# A minibinder on the surface of an anti-sigma factor antagonist

Let's begin with a leucine. It stands on a helix of our target, the anti-sigma factor antagonist from Desulfocurvibacter africanus, one turn from a glutamate, so a binder meets grease and charge side by side.

Here is the target: MDMEDRKENGRLVIRVSGRLDSATAPRFEERLMAAISGGEKRIAVNFESLEYISSAGLRVLLKAARELKTAGGGLALCCMRDYIREVFDLSGFVSIIPVVATEGEALNKIG

And here is our starting binder, with 68 residues and three helices: SAKDRLTEYLLVAHTEYPEAINAVLDDPQRLGRRKRDGGEDVDAELDGARAKIRALMARLLGEIAARR

Predicted starting complex, target first:
Amino acid sequence: MDMEDRKENGRLVIRVSGRLDSATAPRFEERLMAAISGGEKRIAVNFESLEYISSAGLRVLLKAARELKTAGGGLALCCMRDYIREVFDLSGFVSIIPVVATEGEALNKIG
Amino acid sequence: SAKDRLTEYLLVAHTEYPEAINAVLDDPQRLGRRKRDGGEDVDAELDGARAKIRALMARLLGEIAARR
Repeated sequence: MDMEDRKENGRLVIRVSGRLDSATAPRFEERLMAAISGGEKRIAVNFESLEYISSAGLRVLLKAARELKTAGGGLALCCMRDYIREVFDLSGFVSIIPVVATEGEALNKIG
Repeated sequence: SAKDRLTEYLLVAHTEYPEAINAVLDDPQRLGRRKRDGGEDVDAELDGARAKIRALMARLLGEIAARR
């Protein structure tokens, strides 16, 4: 699992590659929580190269969404392959965390 | 709010039942899906795997909500 960060007009964009499972989710959580504690309030996660996500990865996203909402910001996810997006659609996540097609749409959703 | 409650219920579900959730997410019929195979039996198996995800999540969220 690999992550690349950049800033876009005051918003953090994280691109995640590979797998988000119980072995890798702790690294993703550490990165997200470090960003939030460092003052980032608006985060977009690009899943274009994400190949797999498990319950452990979904839990990290729920924690981050809650923390960002408490801080007055938000989280959005984008660019998922269809079979990855099914996980979010079928699990009820889309009513909590925006799941959109493009980074541009994600940046618009987080303000 | 309703969204806040759903977030908390989902957090509890993924914290307490990760193995059950992974079992339905990792269904070979879902992960092995081939888009070029348009047969009725292949589509029915995929719809069945999707239905299992929906059913498990609805059951877990309902049970967690009932704890209130």

That leucine is the target's Leu90, and the binder's third helix rests against it. The second helix crosses target Tyr52, Ser55 and Val87, while the first runs past target Leu62, Arg66 and Ile96. Each variant makes one change to the template, the best binder so far. Every structure and effect we discuss is a model's prediction, untested by experiment.

## Around the three helices

We start with E19D, in the second helix, which is expected to make little difference. Neither glutamate nor the shorter aspartate holds a lasting contact with the target, and the charge is the same. We keep the starting template.

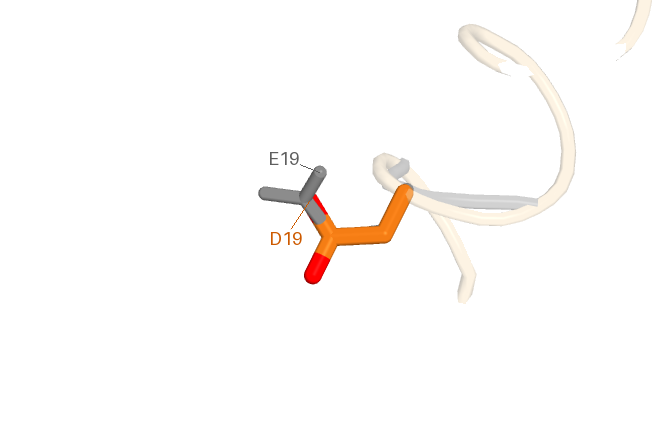
E19D, with the old side chain gray and the new one orange; target residues, blue in these close-ups, are too distant to appear here. The close-ups each come from a single predicted structure, whose polar contacts are dashed; the description keeps to bonds found in a majority of the models.

R50P, in the third helix, is predicted to diminish binding sharply. The arginine lies against target Leu90 and forms a salt bridge with target Glu86. Proline does neither, and binder His14 also loses touch with target Phe93. Because proline lacks the backbone hydrogen that a helix relies on, it may distort the binder too.

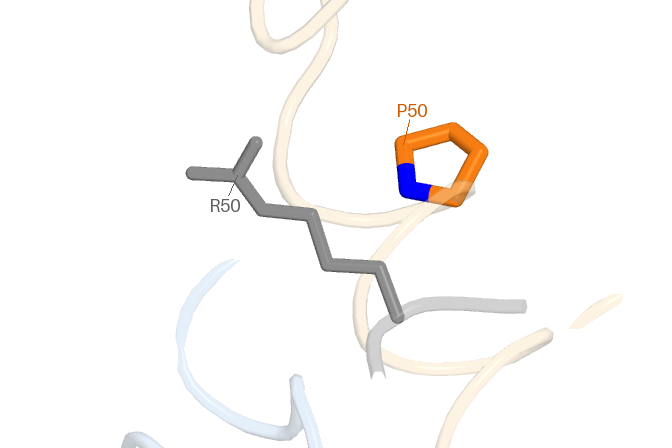
R50P, with the old binder overlaid on the new pose.

L10K, in the first helix, is expected to hurt badly. Leucine nestles against target Leu62 and Ile96, whereas with lysine the binder cannot be reliably placed at all. The likely trouble is the cost of burying a charge among hydrophobic side chains.

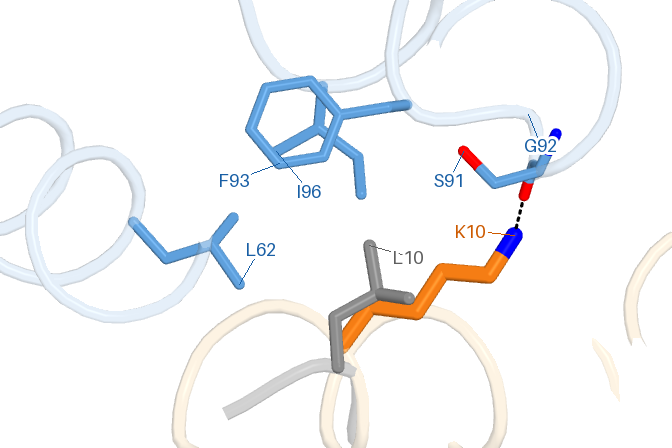
L10K among target Leu62, Phe93 and Ile96.

With R30A, in the second helix, we expect a much weaker binder. Arginine hydrogen-bonds to the backbone of target Tyr83 and pairs with target Glu86, while alanine only grazes target Leu90. Binder Leu31 finds target Val87, but binder Leu10 and Arg54 let go of target Ile96 and Leu90, respectively. The damage may reflect this wider shift as much as the lost polar bonds.

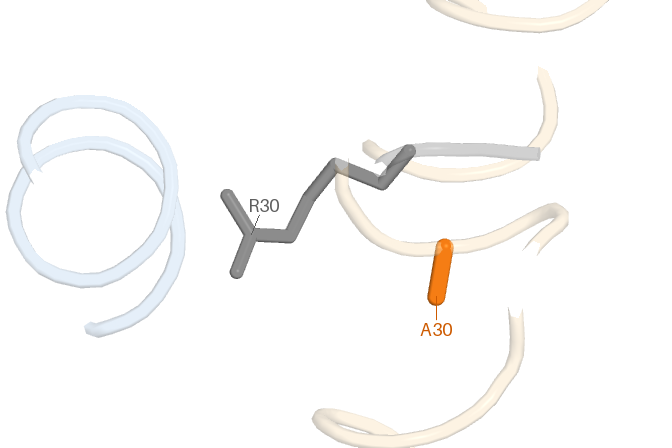
R30A, with the old binder superimposed on the new pose.

N22D, in the same helix, is predicted to reduce binding greatly. Aspartate keeps the asparagine's hydrogen bond to the backbone of target Ser55 and adds close contact with target Ser54 and Ser55. Binder Arg30 loses its bond to the backbone of target Tyr83, but these contacts do not readily explain so large a drop.

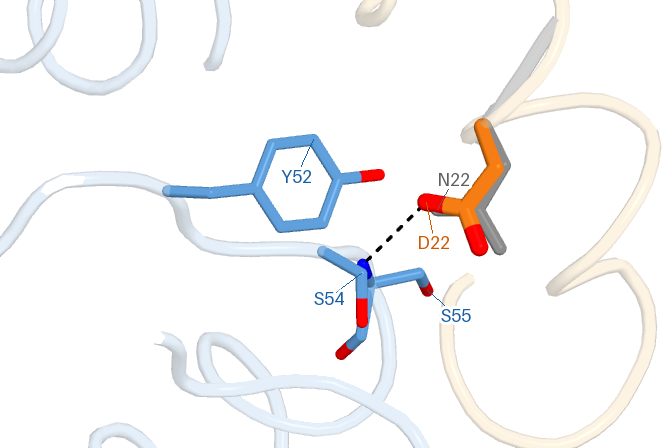
N22D beside target Tyr52, Ser54 and Ser55.

## The third helix and target Leu90

Now take I53R, which is expected to hurt a great deal. Like isoleucine, arginine touches target Leu90, and it adds a salt bridge to target Glu86. However, binder Arg30 loses its own links to target Glu86 and Tyr83, and binder Arg50 leaves target Leu90 as binder Leu25 reaches it. The new arginine may simply be competing for a partner that is already taken.

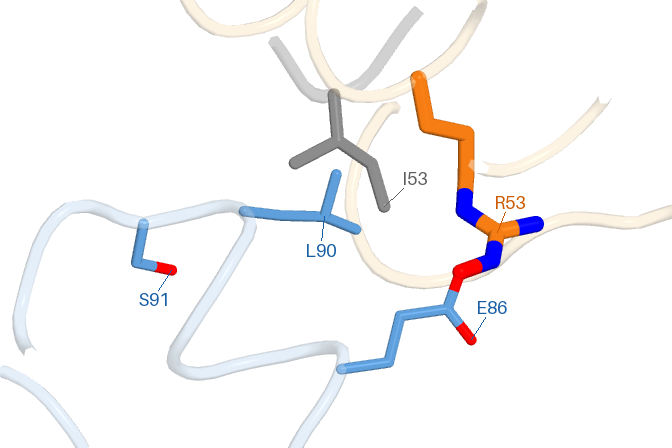
I53R with target Glu86, Leu90 and Ser91.

The I53L variant is expected to be a weaker binder, though the loss is less severe. Leucine still meets target Leu90, and binder Leu25 gains target Ser54, but binder Arg54 parts from target Leu90 and binder Leu10 from target Ile96. Since leucine and isoleucine differ only in branching, shape seems to matter here along with hydrophobicity.

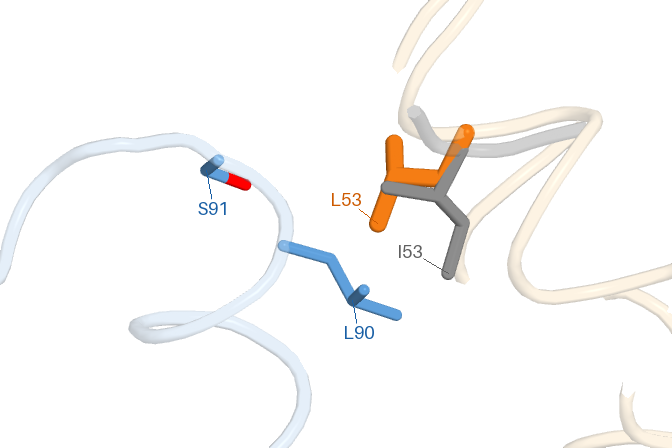
I53L next to target Leu90 and Ser91.

## Along the first helix

L11Q is predicted to diminish binding substantially. Leucine fits against target Leu62, Lys63 and Arg66, which glutamine merely brushes. The salt bridge from binder Glu8 to target Arg66 goes too, as does the bond from binder Arg30 to target Tyr83. Remember that lysine and arginine have long hydrocarbon stems, so this patch probably suits a nonpolar partner despite its charges.

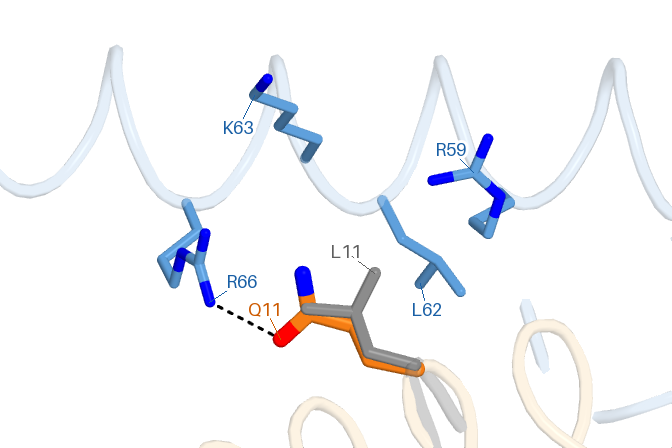
L11Q facing target Arg59, Leu62, Lys63 and Arg66.

For T7I, predicted binding stays about level. Both side chains rest on target Ile96. Elsewhere, binder His14 trades target Phe93 for Leu62, binder Gln29 engages target Tyr52 and Ile53, and binder Arg30 releases target Tyr83 and Glu86. The gains and losses may cancel, and our template is still the starting design.

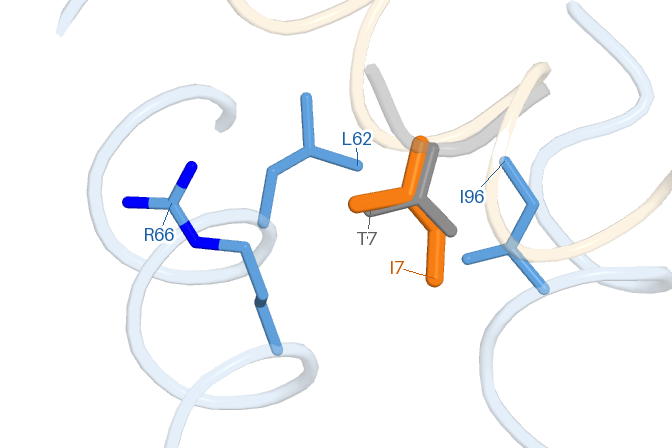
T7I near target Leu62, Arg66 and Ile96.

Y9D is expected to help. Neither tyrosine nor aspartate has a stable contact with the target, and the only difference elsewhere is that binder Leu10 loses target Ile96, so the contacts leave the gain unexplained. One possibility is that negative charge suits a helix lying near the target's lysines and arginines. This variant becomes the template.

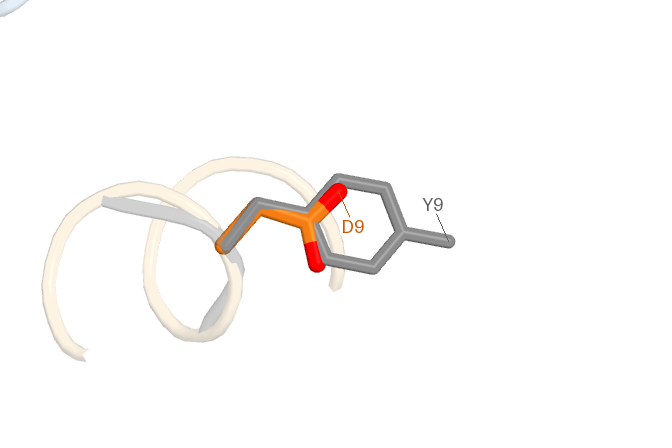
Y9D, with no target residue near enough to show.

## The polar rim

R34N, in the second helix, is predicted to leave binding much as it is. In the current template, arginine leans on target Tyr83 and hydrogen-bonds to it. Asparagine gives that up, while binder Thr15 gains a hydrogen bond to target Arg59, perhaps in compensation. We keep the arginine.

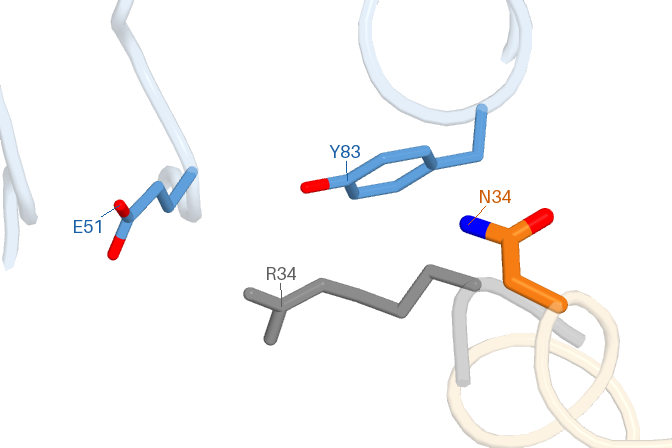
R34N with target Glu51 and Tyr83.

L46Q, in the third helix, is expected neither to help nor to hurt. Neither residue engages the target consistently, which may be why a polar side chain is tolerated here. The template stands.

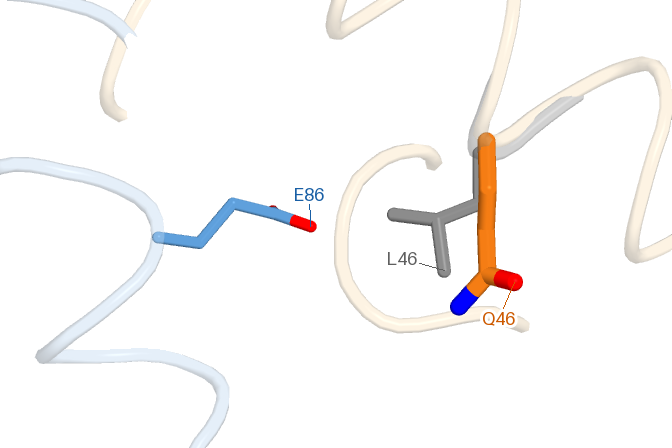
L46Q near target Glu86.

Back in the first helix, E8Q has little predicted effect. The glutamate's salt bridge with target Arg66 becomes a hydrogen bond from glutamine. A neutral polar partner seems sufficient, but the change is not carried forward.

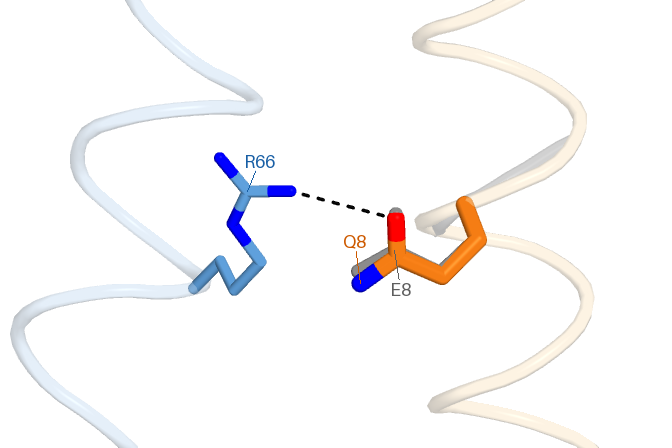
E8Q opposite target Arg66.

D27E, in the second helix, is predicted to boost binding. Neither acid makes a sustained contact with the target, but the neighbors rearrange. Binder Leu25 meets target Ser54, and binder Gln29 settles against target Tyr52 and hydrogen-bonds to the backbone of target Ile53. Meanwhile, binder Arg30 gives up its bonds to target Tyr83 and Glu86.

A similar exchange brings no predicted gain with T7I, so it is at most a partial explanation. It also suggests that those bonds alone do not account for the cost of R30A. The template now carries Y9D and D27E.

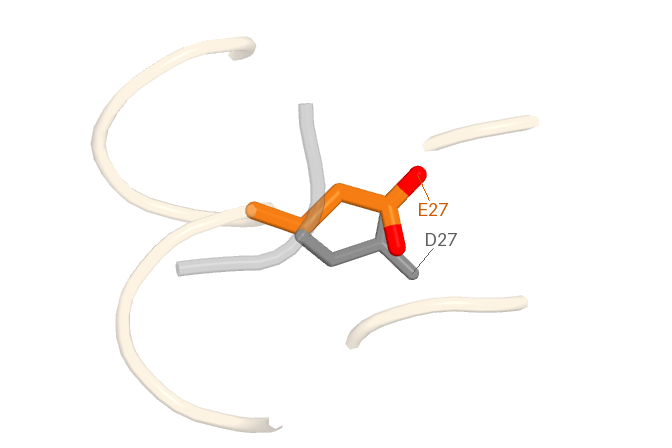
D27E, with no target residue within drawing range.

On this template, E8Q is again expected to be neutral. A hydrogen bond once more replaces the salt bridge to target Arg66. Farther off, binder Arg33 moves away from the like charge of target Arg19 and swaps a bond to the backbone of target Glu51 for a salt bridge with its side chain. Binder Glu8 stays.

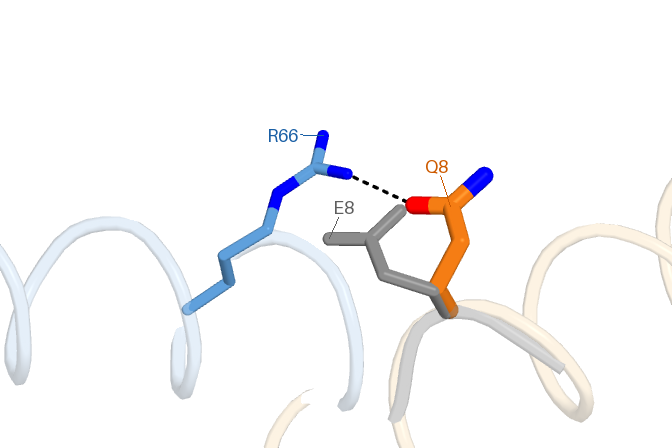
E8Q and the target's Arg66.

## The center of the interface

N22D, made on the present template, is predicted to bind about equally well. Aspartate preserves the hydrogen bond to the backbone of target Ser55 and also touches target Ser54. Why is the same change so costly in the starting design? There it comes with the loss of binder Arg30's bond to target Tyr83, which this template already does without. That may be relevant, but the safer lesson is that a change's effect depends on its background. We retain asparagine.

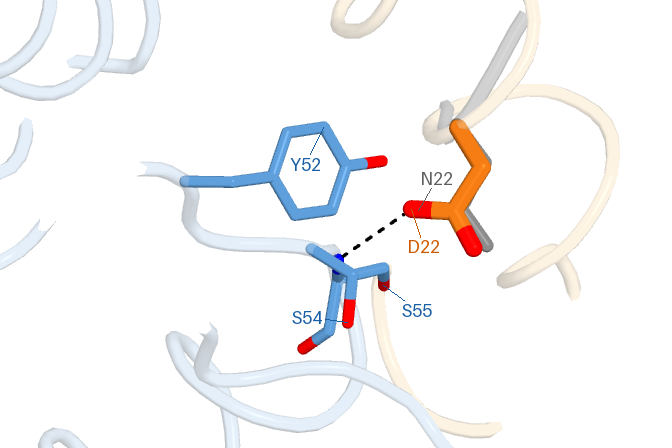
N22D alongside target Tyr52, Ser54 and Ser55.

The P28F variant, altered in the second helix, is expected to be a stronger binder. Proline scarcely reaches target Tyr83, whereas phenylalanine spreads across target Tyr83, Glu86, Val87 and Leu90. The backbone of binder His14 also gains a hydrogen bond to target Ser55. Binder Leu25 slips off target Ser54, and binder Arg50 sits less closely against target Glu86, though their salt bridge survives. Covering a largely hydrophobic patch with an aromatic ring probably outweighs those losses, and P28F joins the template.

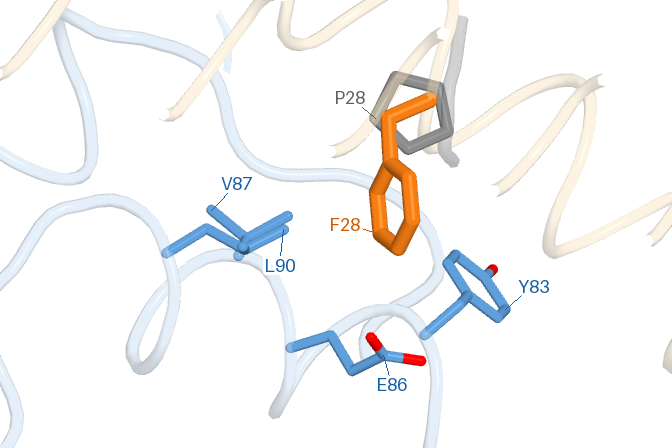
P28F with target Tyr83, Glu86, Val87 and Leu90.

L11I, in the first helix, leaves expected binding essentially unchanged. Isoleucine covers target Leu62, Lys63 and Arg66 as leucine does, although binder His14 loses target Phe93. Set beside L11Q, this suggests that the position needs hydrophobic bulk more than a particular branching. The template keeps leucine.

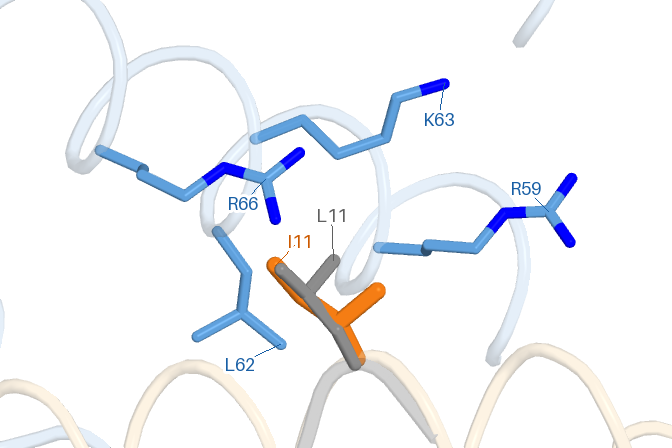
L11I facing target Arg59, Leu62, Lys63 and Arg66.

## The whole interface

The best design overall combines Y9D, D27E and P28F. It is expected to be a much stronger binder than the start, and its interface is predicted with confidence.

Here is its sequence: SAKDRLTEDLLVAHTEYPEAINAVLDEFQRLGRRKRDGGEDVDAELDGARAKIRALMARLLGEIAARR

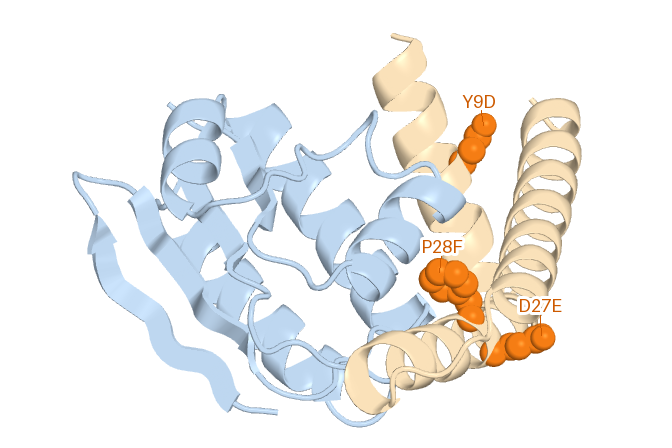
The final complex, with the target pale blue, the binder pale orange and the side chains from Y9D, D27E and P28F as orange spheres.

So what does this target want? The predictions favor hydrophobic cover for two patches. Around target Leu62, that means leucine at binder position 10 and leucine or isoleucine at 11. Around target Val87 and Leu90, it means phenylalanine at binder position 28 and isoleucine at 53, with binder Arg50 bridging to target Glu86.

Between the patches, binder His14 and Asn22 hydrogen-bond to target Ser55, while at the rim either glutamate or glutamine at binder position 8 serves target Arg66. The predictions also favor Asp9, Glu27 and Arg30 in the binder, although none holds a steady target contact in the final model.

They argue against a charge like lysine's at binder position 10, a polar glutamine at 11, alanine at 30, proline at 50, and arginine or even leucine at 53. Aspartate at 22 calls for caution, since it is predicted to be harmless on one template and very costly on another.